Engineer: The target is aspartate racemase from Lactobacillales: MEHFFSIIGGMGTIATESYVRLINSRVKIKCDQDYLNYILVNDAQIPDRTAYIKDHTQPDFFPALRSDVLSQAQLKPDFFVMPCNTAHYYYNELASLTDVPFLHMMRIAIHNFIDNYPNEKRLD

The starting minibinder is: MSRVEQVIFMYGFFMAEALEEGDKERAKLNYNEGKKFLKKHFGMTDKQIRKAFKEMAKRFKDMEEVLNKFLKELE

Folding the sequences together gives this model.
């Protein structure tokens, strides 16, 4: 796969599927080869993001994300994208793990708790 | 799509998502974030970035006019 990006998903699984379907539905195509190239990581085991942010005695979701980013970086994707607003709580830490660029999709949403509401509802 | 085109498409997608929800402020934030990214990683100027998003809007199904209207309002 010549040019591809990595989607770090599973936060949650259905929201990830909906978001990827929406991305593909937005591409104007004449043939299948006009679609984007990507690897989707659906890591359903990532702990709840909001739970940890509200209460740091809950399981931290960073180690799972760190592991996924590092494993994908070995494949040399063009960039990372993470379809979970709340997970951008760790954007700076995740982006620092690799020289592979990491898209930052919603900066103000990270500062505003209301805008950090679960991505599942935004995609559905 | 090339590497840079994929980035422009994804930020265009984030803007389109916000515009469909009626959230012009979030659309503007995503445009500015994409601009920062493209300057940092691809050395693009403000003029090049605006032209690139305008061309990329043509690659969107059903959202070209919405995106072009938004980009014009940023002038």
């Amino acid at each position: 796969m010549e040019h591809f990006f990595s989607i770090i998903g599973g936060m949650g699984t259905i929201a990830t599927e909906s978001y990827v379907r929406l991305i593909n539905s937005r591409v104007k195509i004449k043939c299948d080869q006009d679609y984007l190239n990507y690897i989707l990581v659906n890591d359903a085991q990532i702990p709840d993001r909001t739970a940890y942010i509200k209460d740091h005695t809950q399981p931290d979701f960073f180690p799972a994300l760190r592991s996924d980013v590092l494993s994908q970086a070995q494949l040399k994707p063009d960039f990372f994208v993470m379809p979970c607003n709340t997970a951008h709580y760790y954007y700076n830490e995740l982006a620092s793990l690799t020289d592979v660029p990491f898209l930052h999709m919603m900066r103000i949403a990270i500062h505003n708790f209301i805008d950090n509401y679960p991505n599942e509802k935004r995609l559905d | 799509m090339s590497r840079v085109e994929q980035v422009i498409f994804m930020y265009g997608f984030f803007m389109a998502e916000a515009l469909e929800e009626g959230d012009k402020e979030r659309a503007k934030l995503n445009y500015n974030e994409g601009k920062k990214f493209l300057k940092k990683h691809f050395g693009m100027t403000d003029k090049q970035i605006r032209k690139a998003f305008k061309e990329m809007a043509k690659r969107f199904k059903d959202m070209e006019e919405v995106l072009n209207k938004f980009l014009k309002e940023l002038e």

Analyst: All structures and outcomes here are computed predictions, plausible but unverified by measurement.

Engineer: The first round makes V7A and Y11I in binder helix 1. Val7 rests on target Phe79 and Leu103; Tyr11 touches target Leu103 and His104, hydrogen-bonding to the latter's backbone. Is the predicted binding stronger or weaker?

Analyst: Stronger, so this becomes the incumbent, the design to build on. Ala7 keeps target Phe79, Ile11 meets Leu103 and Met105, and binder Gln6 trades its hydrogen bond with target Asp78 for one with Asn37's backbone. Smaller side chains may let the helix settle better against this hydrophobic surface.

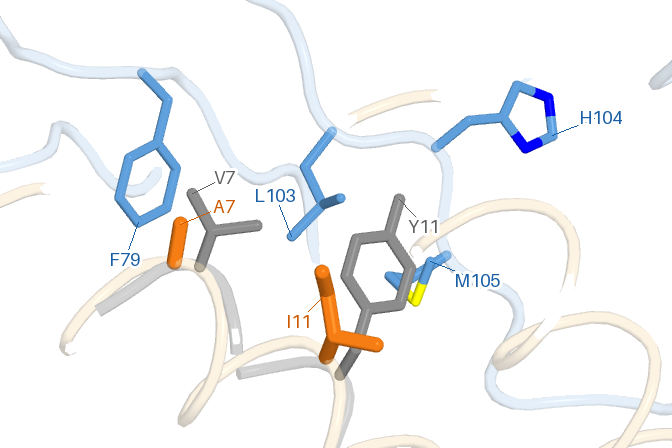
V7A and Y11I, with old side chains gray, new ones orange, and target Phe79, Leu103, His104 and Met105 blue. The close-ups each come from a single predicted structure, whose polar contacts are dashed; a bond that most other predictions lack is treated as absent in the text.

Engineer: Next come E33K in helix 2 and K61Q in a loop. Glu33 grazes target His104 and Met105; Lys61 lies against target Arg26, their backbones hydrogen-bonded. Before I order this, is it expected to hurt binding?

Analyst: No, it's predicted to help, and both substitutions carry forward. Lys33 reaches target Met105, Met106 and Asp124 and bonds to Leu123's backbone, while Gln61 keeps the old contacts. Placing a positive charge near aspartate and removing one near arginine could each contribute.

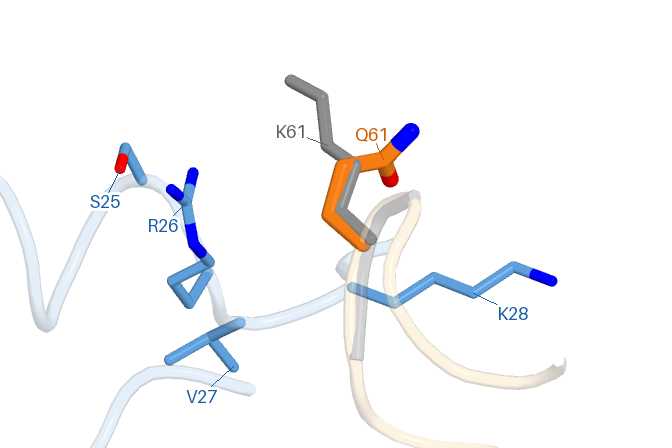
K61Q beside target Ser25, Arg26, Val27 and Lys28.

Engineer: In helix 1, Arg3 touches target His3 and Asp78, and Phe13 covers target Tyr19, Leu22, Ile23 and Arg26. Is R3A with F13V worth pursuing?

Analyst: Not for binding, which is predicted to be about unchanged. The incumbent stays. Ala3 keeps target Asp78, and Val13 keeps Leu22 and Arg26. New packing by binder Met10 and Glu17 may offset the lost ring.

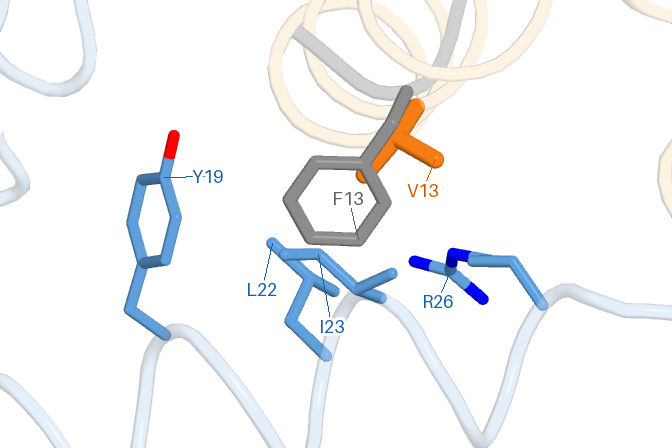
F13V beside target Tyr19, Leu22, Ile23 and Arg26.

Engineer: Loop residue Ser2 has no lasting target contact, and Glu25 in helix 2 leans on target Ile110. Are S2D and E25A likely to strengthen binding?

Analyst: No, the prediction is neutral, so neither is kept. Asp2 only brushes target His3, and Ala25 hardly reaches Ile110, suggesting these contacts contribute little.

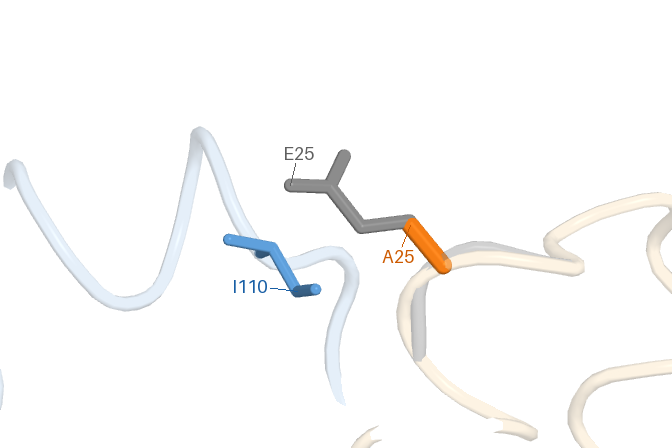
E25A beside target Ile110.

Engineer: Now F9M and F14W, in helix 1. Phe9 contacts target Arg26, Val27 and Leu36; Phe14 contacts target Tyr19, Val81, Met105 and Arg107. Is this modelled as stronger or weaker than the incumbent?

Analyst: Weaker, by prediction. Met9 loses target Arg26. Trp14 adds target Leu103 and a hydrogen bond to Tyr19, but binder Ile11 and Lys33 come off target Met105. The larger ring may crowd its neighbours, or flexible methionine may replace a flat ring poorly.

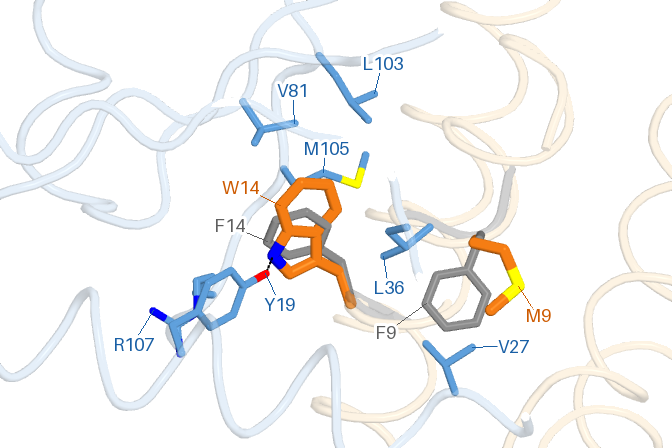
F9M and F14W among target Tyr19, Val27, Leu36, Leu103 and Met105.

Engineer: In helix 2, Asn30 touches target Met105 and Met106, bonding to the latter's backbone. Phe37 sits against target Phe79, Pro101, Phe102 and Leu103. Would N30R with F37Y hurt?

Analyst: Yes, predicted binding suffers. Arg30 retains only target Met105, and Tyr37 only Pro101 and Leu103. Arginine may be too long for the backbone bond, and a hydroxyl may suit that greasy patch poorly.

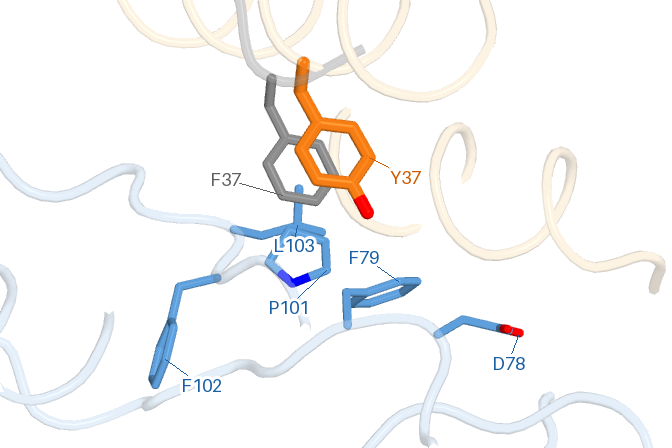
F37Y beside target Phe79, Pro101, Phe102 and Leu103.

Engineer: R3L and F9L change the helix 1 arginine on target His3 and Asp78, and the ring on target Arg26, Val27 and Leu36. Is that worth pursuing?

Analyst: No, it's predicted to bind worse. Leu3 holds only target Asp78, and Leu9 only Leu36. Since losing Arg3 is tolerated alongside F13V, the missing Phe9 ring is the likelier cause.

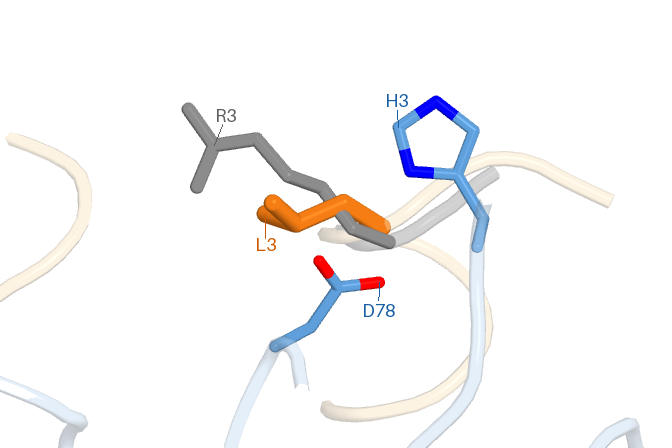
R3L beside target His3 and Asp78.

Engineer: Binder Ile11 nestles against target Leu103 and Met105, and Gln61 against target Arg26. Are I11W and Q61D likely to strengthen binding?

Analyst: No, they're predicted to weaken it. Trp11 loses target Leu103. Asp61 keeps the backbone bond but shifts its packing from target Arg26 to Lys28. Tryptophan may fit badly where compact isoleucine sits, though either substitution could be responsible.

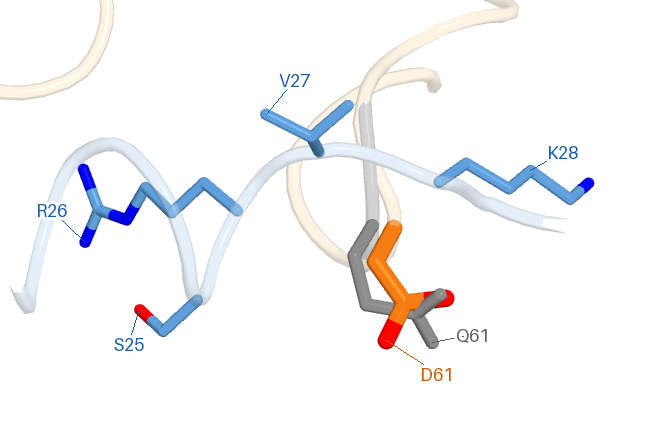
Q61D beside target Ser25, Arg26, Val27 and Lys28.

Engineer: Take A7F and Q61Y, where Ala7 touches target Phe79 and Gln61 lies along target Arg26. Stronger or weaker in the prediction?

Analyst: Weaker. Phe7 adds target Leu103, but binder Ile11 and Lys33 lose target Met105, and Tyr61 keeps only its backbone bond. Bulk at position 7 may prop the helix away, consistent with the first round, although neither round isolates it.

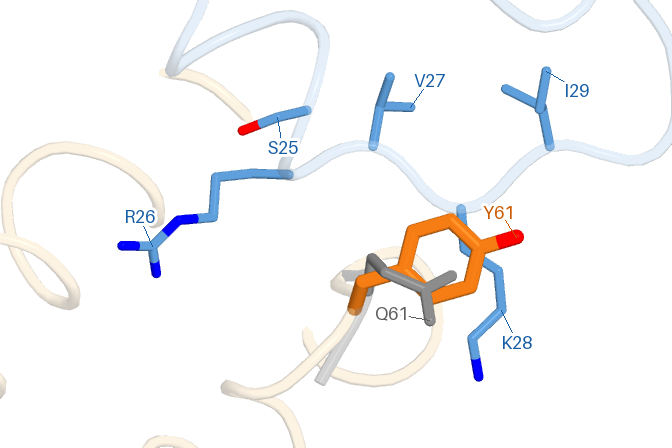
Q61Y beside target Ser25 through Ile29.

Engineer: Met10 in helix 1 fits against target Phe5, Ile23 and Phe79, and loop residue Phe60 against target Arg26. Before M10W with F60Q goes on the order sheet, does it hurt?

Analyst: Yes, computed binding suffers. Trp10 adds target Ile7, Tyr19 and Val81, while Gln60 merely skims Arg26 and Lys28, and helix 2 sheds contacts. The added bulk may shift the binder, or the lost Phe60 packing may outweigh any gain.

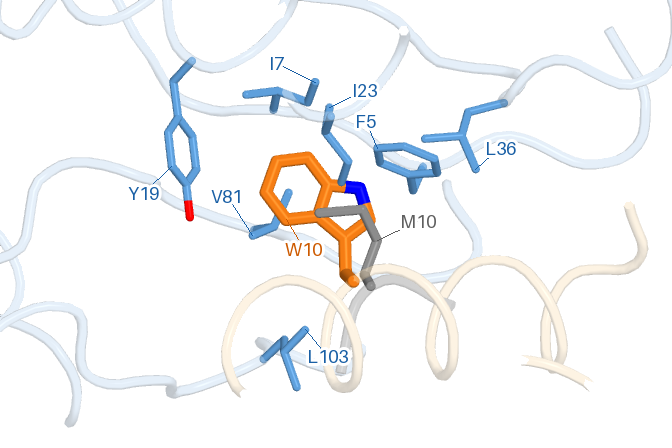
M10W among target Phe5, Ile7, Tyr19, Ile23 and Val81.

Engineer: M10G and N30T replace that same methionine and the asparagine bonded to target Met106's backbone. Is this variant worth pursuing?

Analyst: No, it's predicted to bind far worse. Gly10 loses target Phe5, Ile23 and Phe79, only grazing Leu103, and Thr30 keeps just Met105. Glycine probably leaves a hydrophobic cavity and loosens the helix, and the lost hydrogen bond may add to the cost.

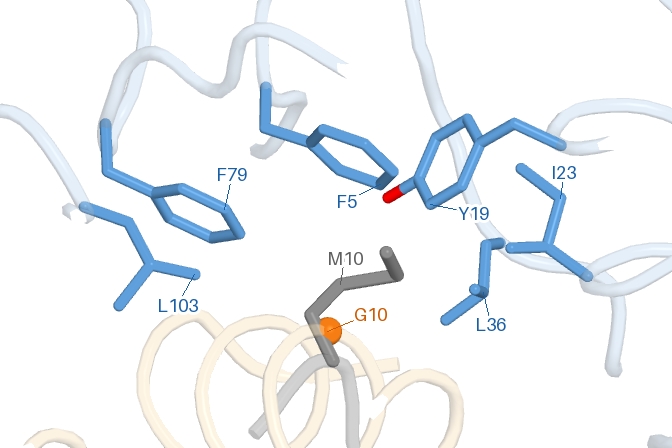
M10G among target Phe5, Ile23, Phe79 and Leu103.

Engineer: Glu17 in helix 1 forms a salt bridge with target Arg107, and Glu25 touches target Ile110. Are E17D and E25L likely to strengthen binding?

Analyst: No, they're modelled as neutral, and the incumbent stands. The shorter Asp17 scarcely reaches target Leu22 and Arg107, and Leu25 just brushes Ile110. The bridge seems dispensable, perhaps because water competes for those charges.

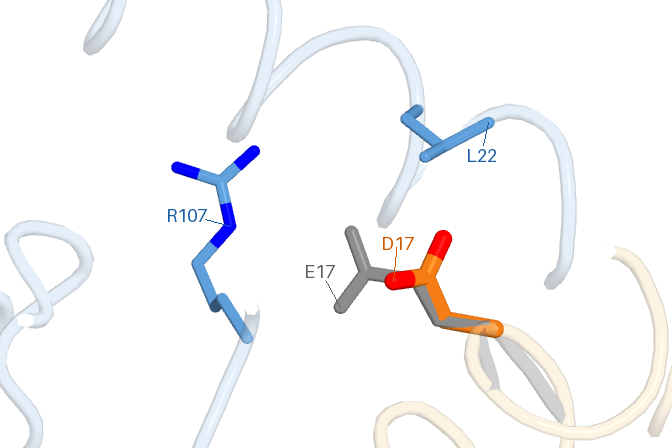
E17D beside target Leu22 and Arg107.

Engineer: Now Q6F and E25V. Gln6 in helix 1 bonds to the backbones of target His3 and Asn37 and touches Phe5 and Leu36; Glu25 meets target Ile110. Is the expected binding stronger or weaker?

Analyst: Weaker. Phe6 spreads onto target Phe4 and Phe79 but cannot make those hydrogen bonds, and Val25 leaves the target. Other replacements of Glu25 appear in neutral rounds, which points to Gln6's lost bonds.

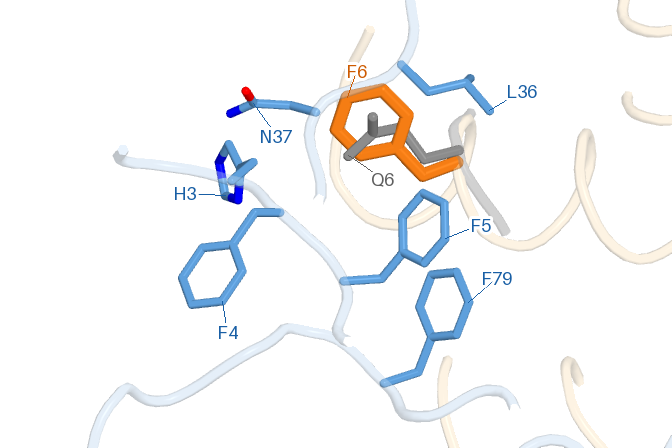
Q6F among target His3, Phe4, Phe5, Leu36, Asn37 and Phe79.

Engineer: Binder Arg3 still touches target His3 and Asp78, and Phe14 target Tyr19, Val81, Met105 and Arg107. Would R3H with F14Y hurt binding?

Analyst: No, it's predicted to help, and both join the incumbent. Binder His3 keeps the arginine's partners. Tyr14 gives up target Val81 but hydrogen-bonds to Tyr19, with no contacts lost elsewhere. That bond plausibly explains the gain, though the histidine may contribute.

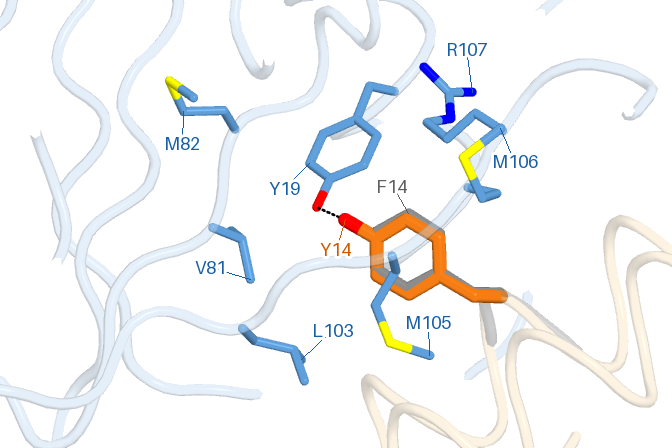
F14Y among target Tyr19, Val81, Met105 and Arg107.

Engineer: Q6N and Y14W alter the glutamine bonded to target His3 and Asn37 and the tyrosine bonded to target Tyr19. Are they worth pursuing?

Analyst: No, predicted binding is far worse. Asn6 touches target Phe5 and Phe79 but loses both backbone bonds, probably for lack of reach. Trp14 still bonds to target Tyr19 and adds Val81 and Leu103, yet both variants containing it fare worse, so its size may be a liability.

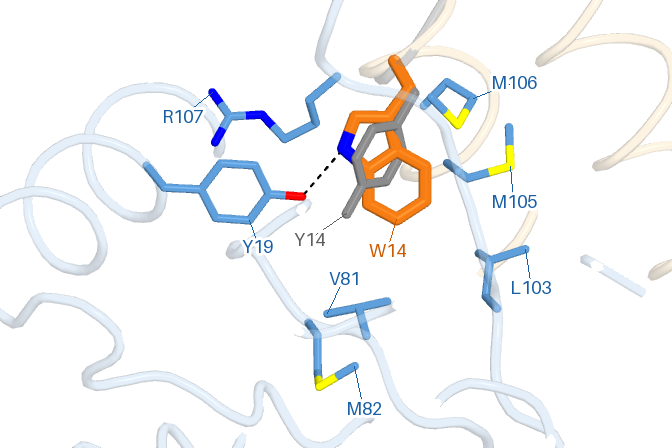
Y14W among target Tyr19, Val81, Leu103, Met105 and Arg107.

Engineer: In helix 2, the binder's own Arg26 lies along target Met106, Arg107 and Ile108, bonding to Arg107's backbone. Lys33 contacts target Met105, Asp124 and Leu123's backbone. Are R26Y and K33L likely to strengthen binding?

Analyst: No, they're predicted to be about neutral, so neither is kept. Tyr26 reproduces the arginine's contacts, while Leu33 keeps only target Met105. Lysine's polar contacts may be dispensable, or offset by extra packing from binder Gln6 and Tyr14.

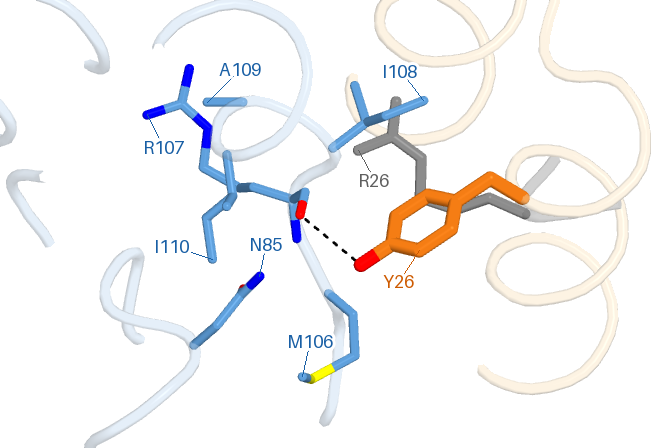
Binder R26Y beside target Met106, Arg107, Ile108 and Ile110.

Engineer: Which design comes out best?

Analyst: The one carrying R3H, V7A, Y11I, F14Y, E33K and K61Q, predicted to bind far better than the start: MSHVEQAIFMIGFYMAEALEEGDKERAKLNYNKGKKFLKKHFGMTDKQIRKAFKEMAKRFQDMEEVLNKFLKELE

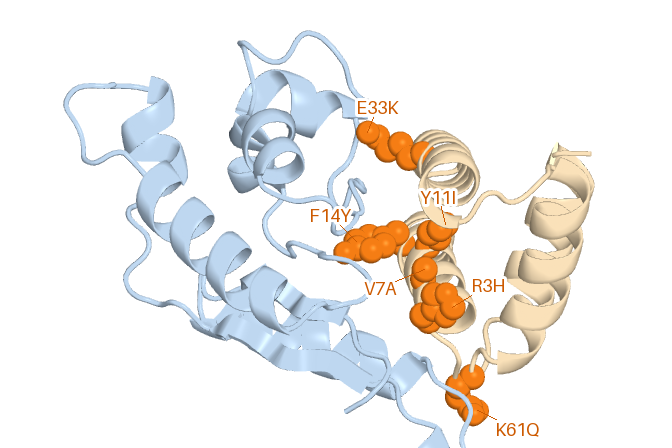
The final complex, with the target pale blue, the binder pale orange, and side chains changed from the start as orange spheres.

Engineer: What does this target want from a binder?

Analyst: The substitutions come in pairs, so individual preferences are inferences. The predictions favor a closely fitted helix 1: small Ala7 on target Phe79, compact Ile11 on target Leu103 and Met105, aromatic Phe9 across target Arg26, Val27 and Leu36, and flexible, hydrophobic Met10 against target Phe5 and Ile23. They also favor hydrogen bonds of suitable reach, from Gln6 and Asn30 to the target backbone and from Tyr14 to target Tyr19. Binder Phe37 suits the hydrophobic patch around target Pro101, while Phe60 and Gln61 suit target Arg26.

Binder positions 2, 3, 13, 17, 25, 26 and 33 look more tolerant, though lysine or leucine seems preferable to glutamate at 33. The predictions argue against large rings at 7, 10 and 11, tryptophan at 14, glycine at 10, and giving up the backbone bonds at 6 and 30, even when a replacement touches more of the target.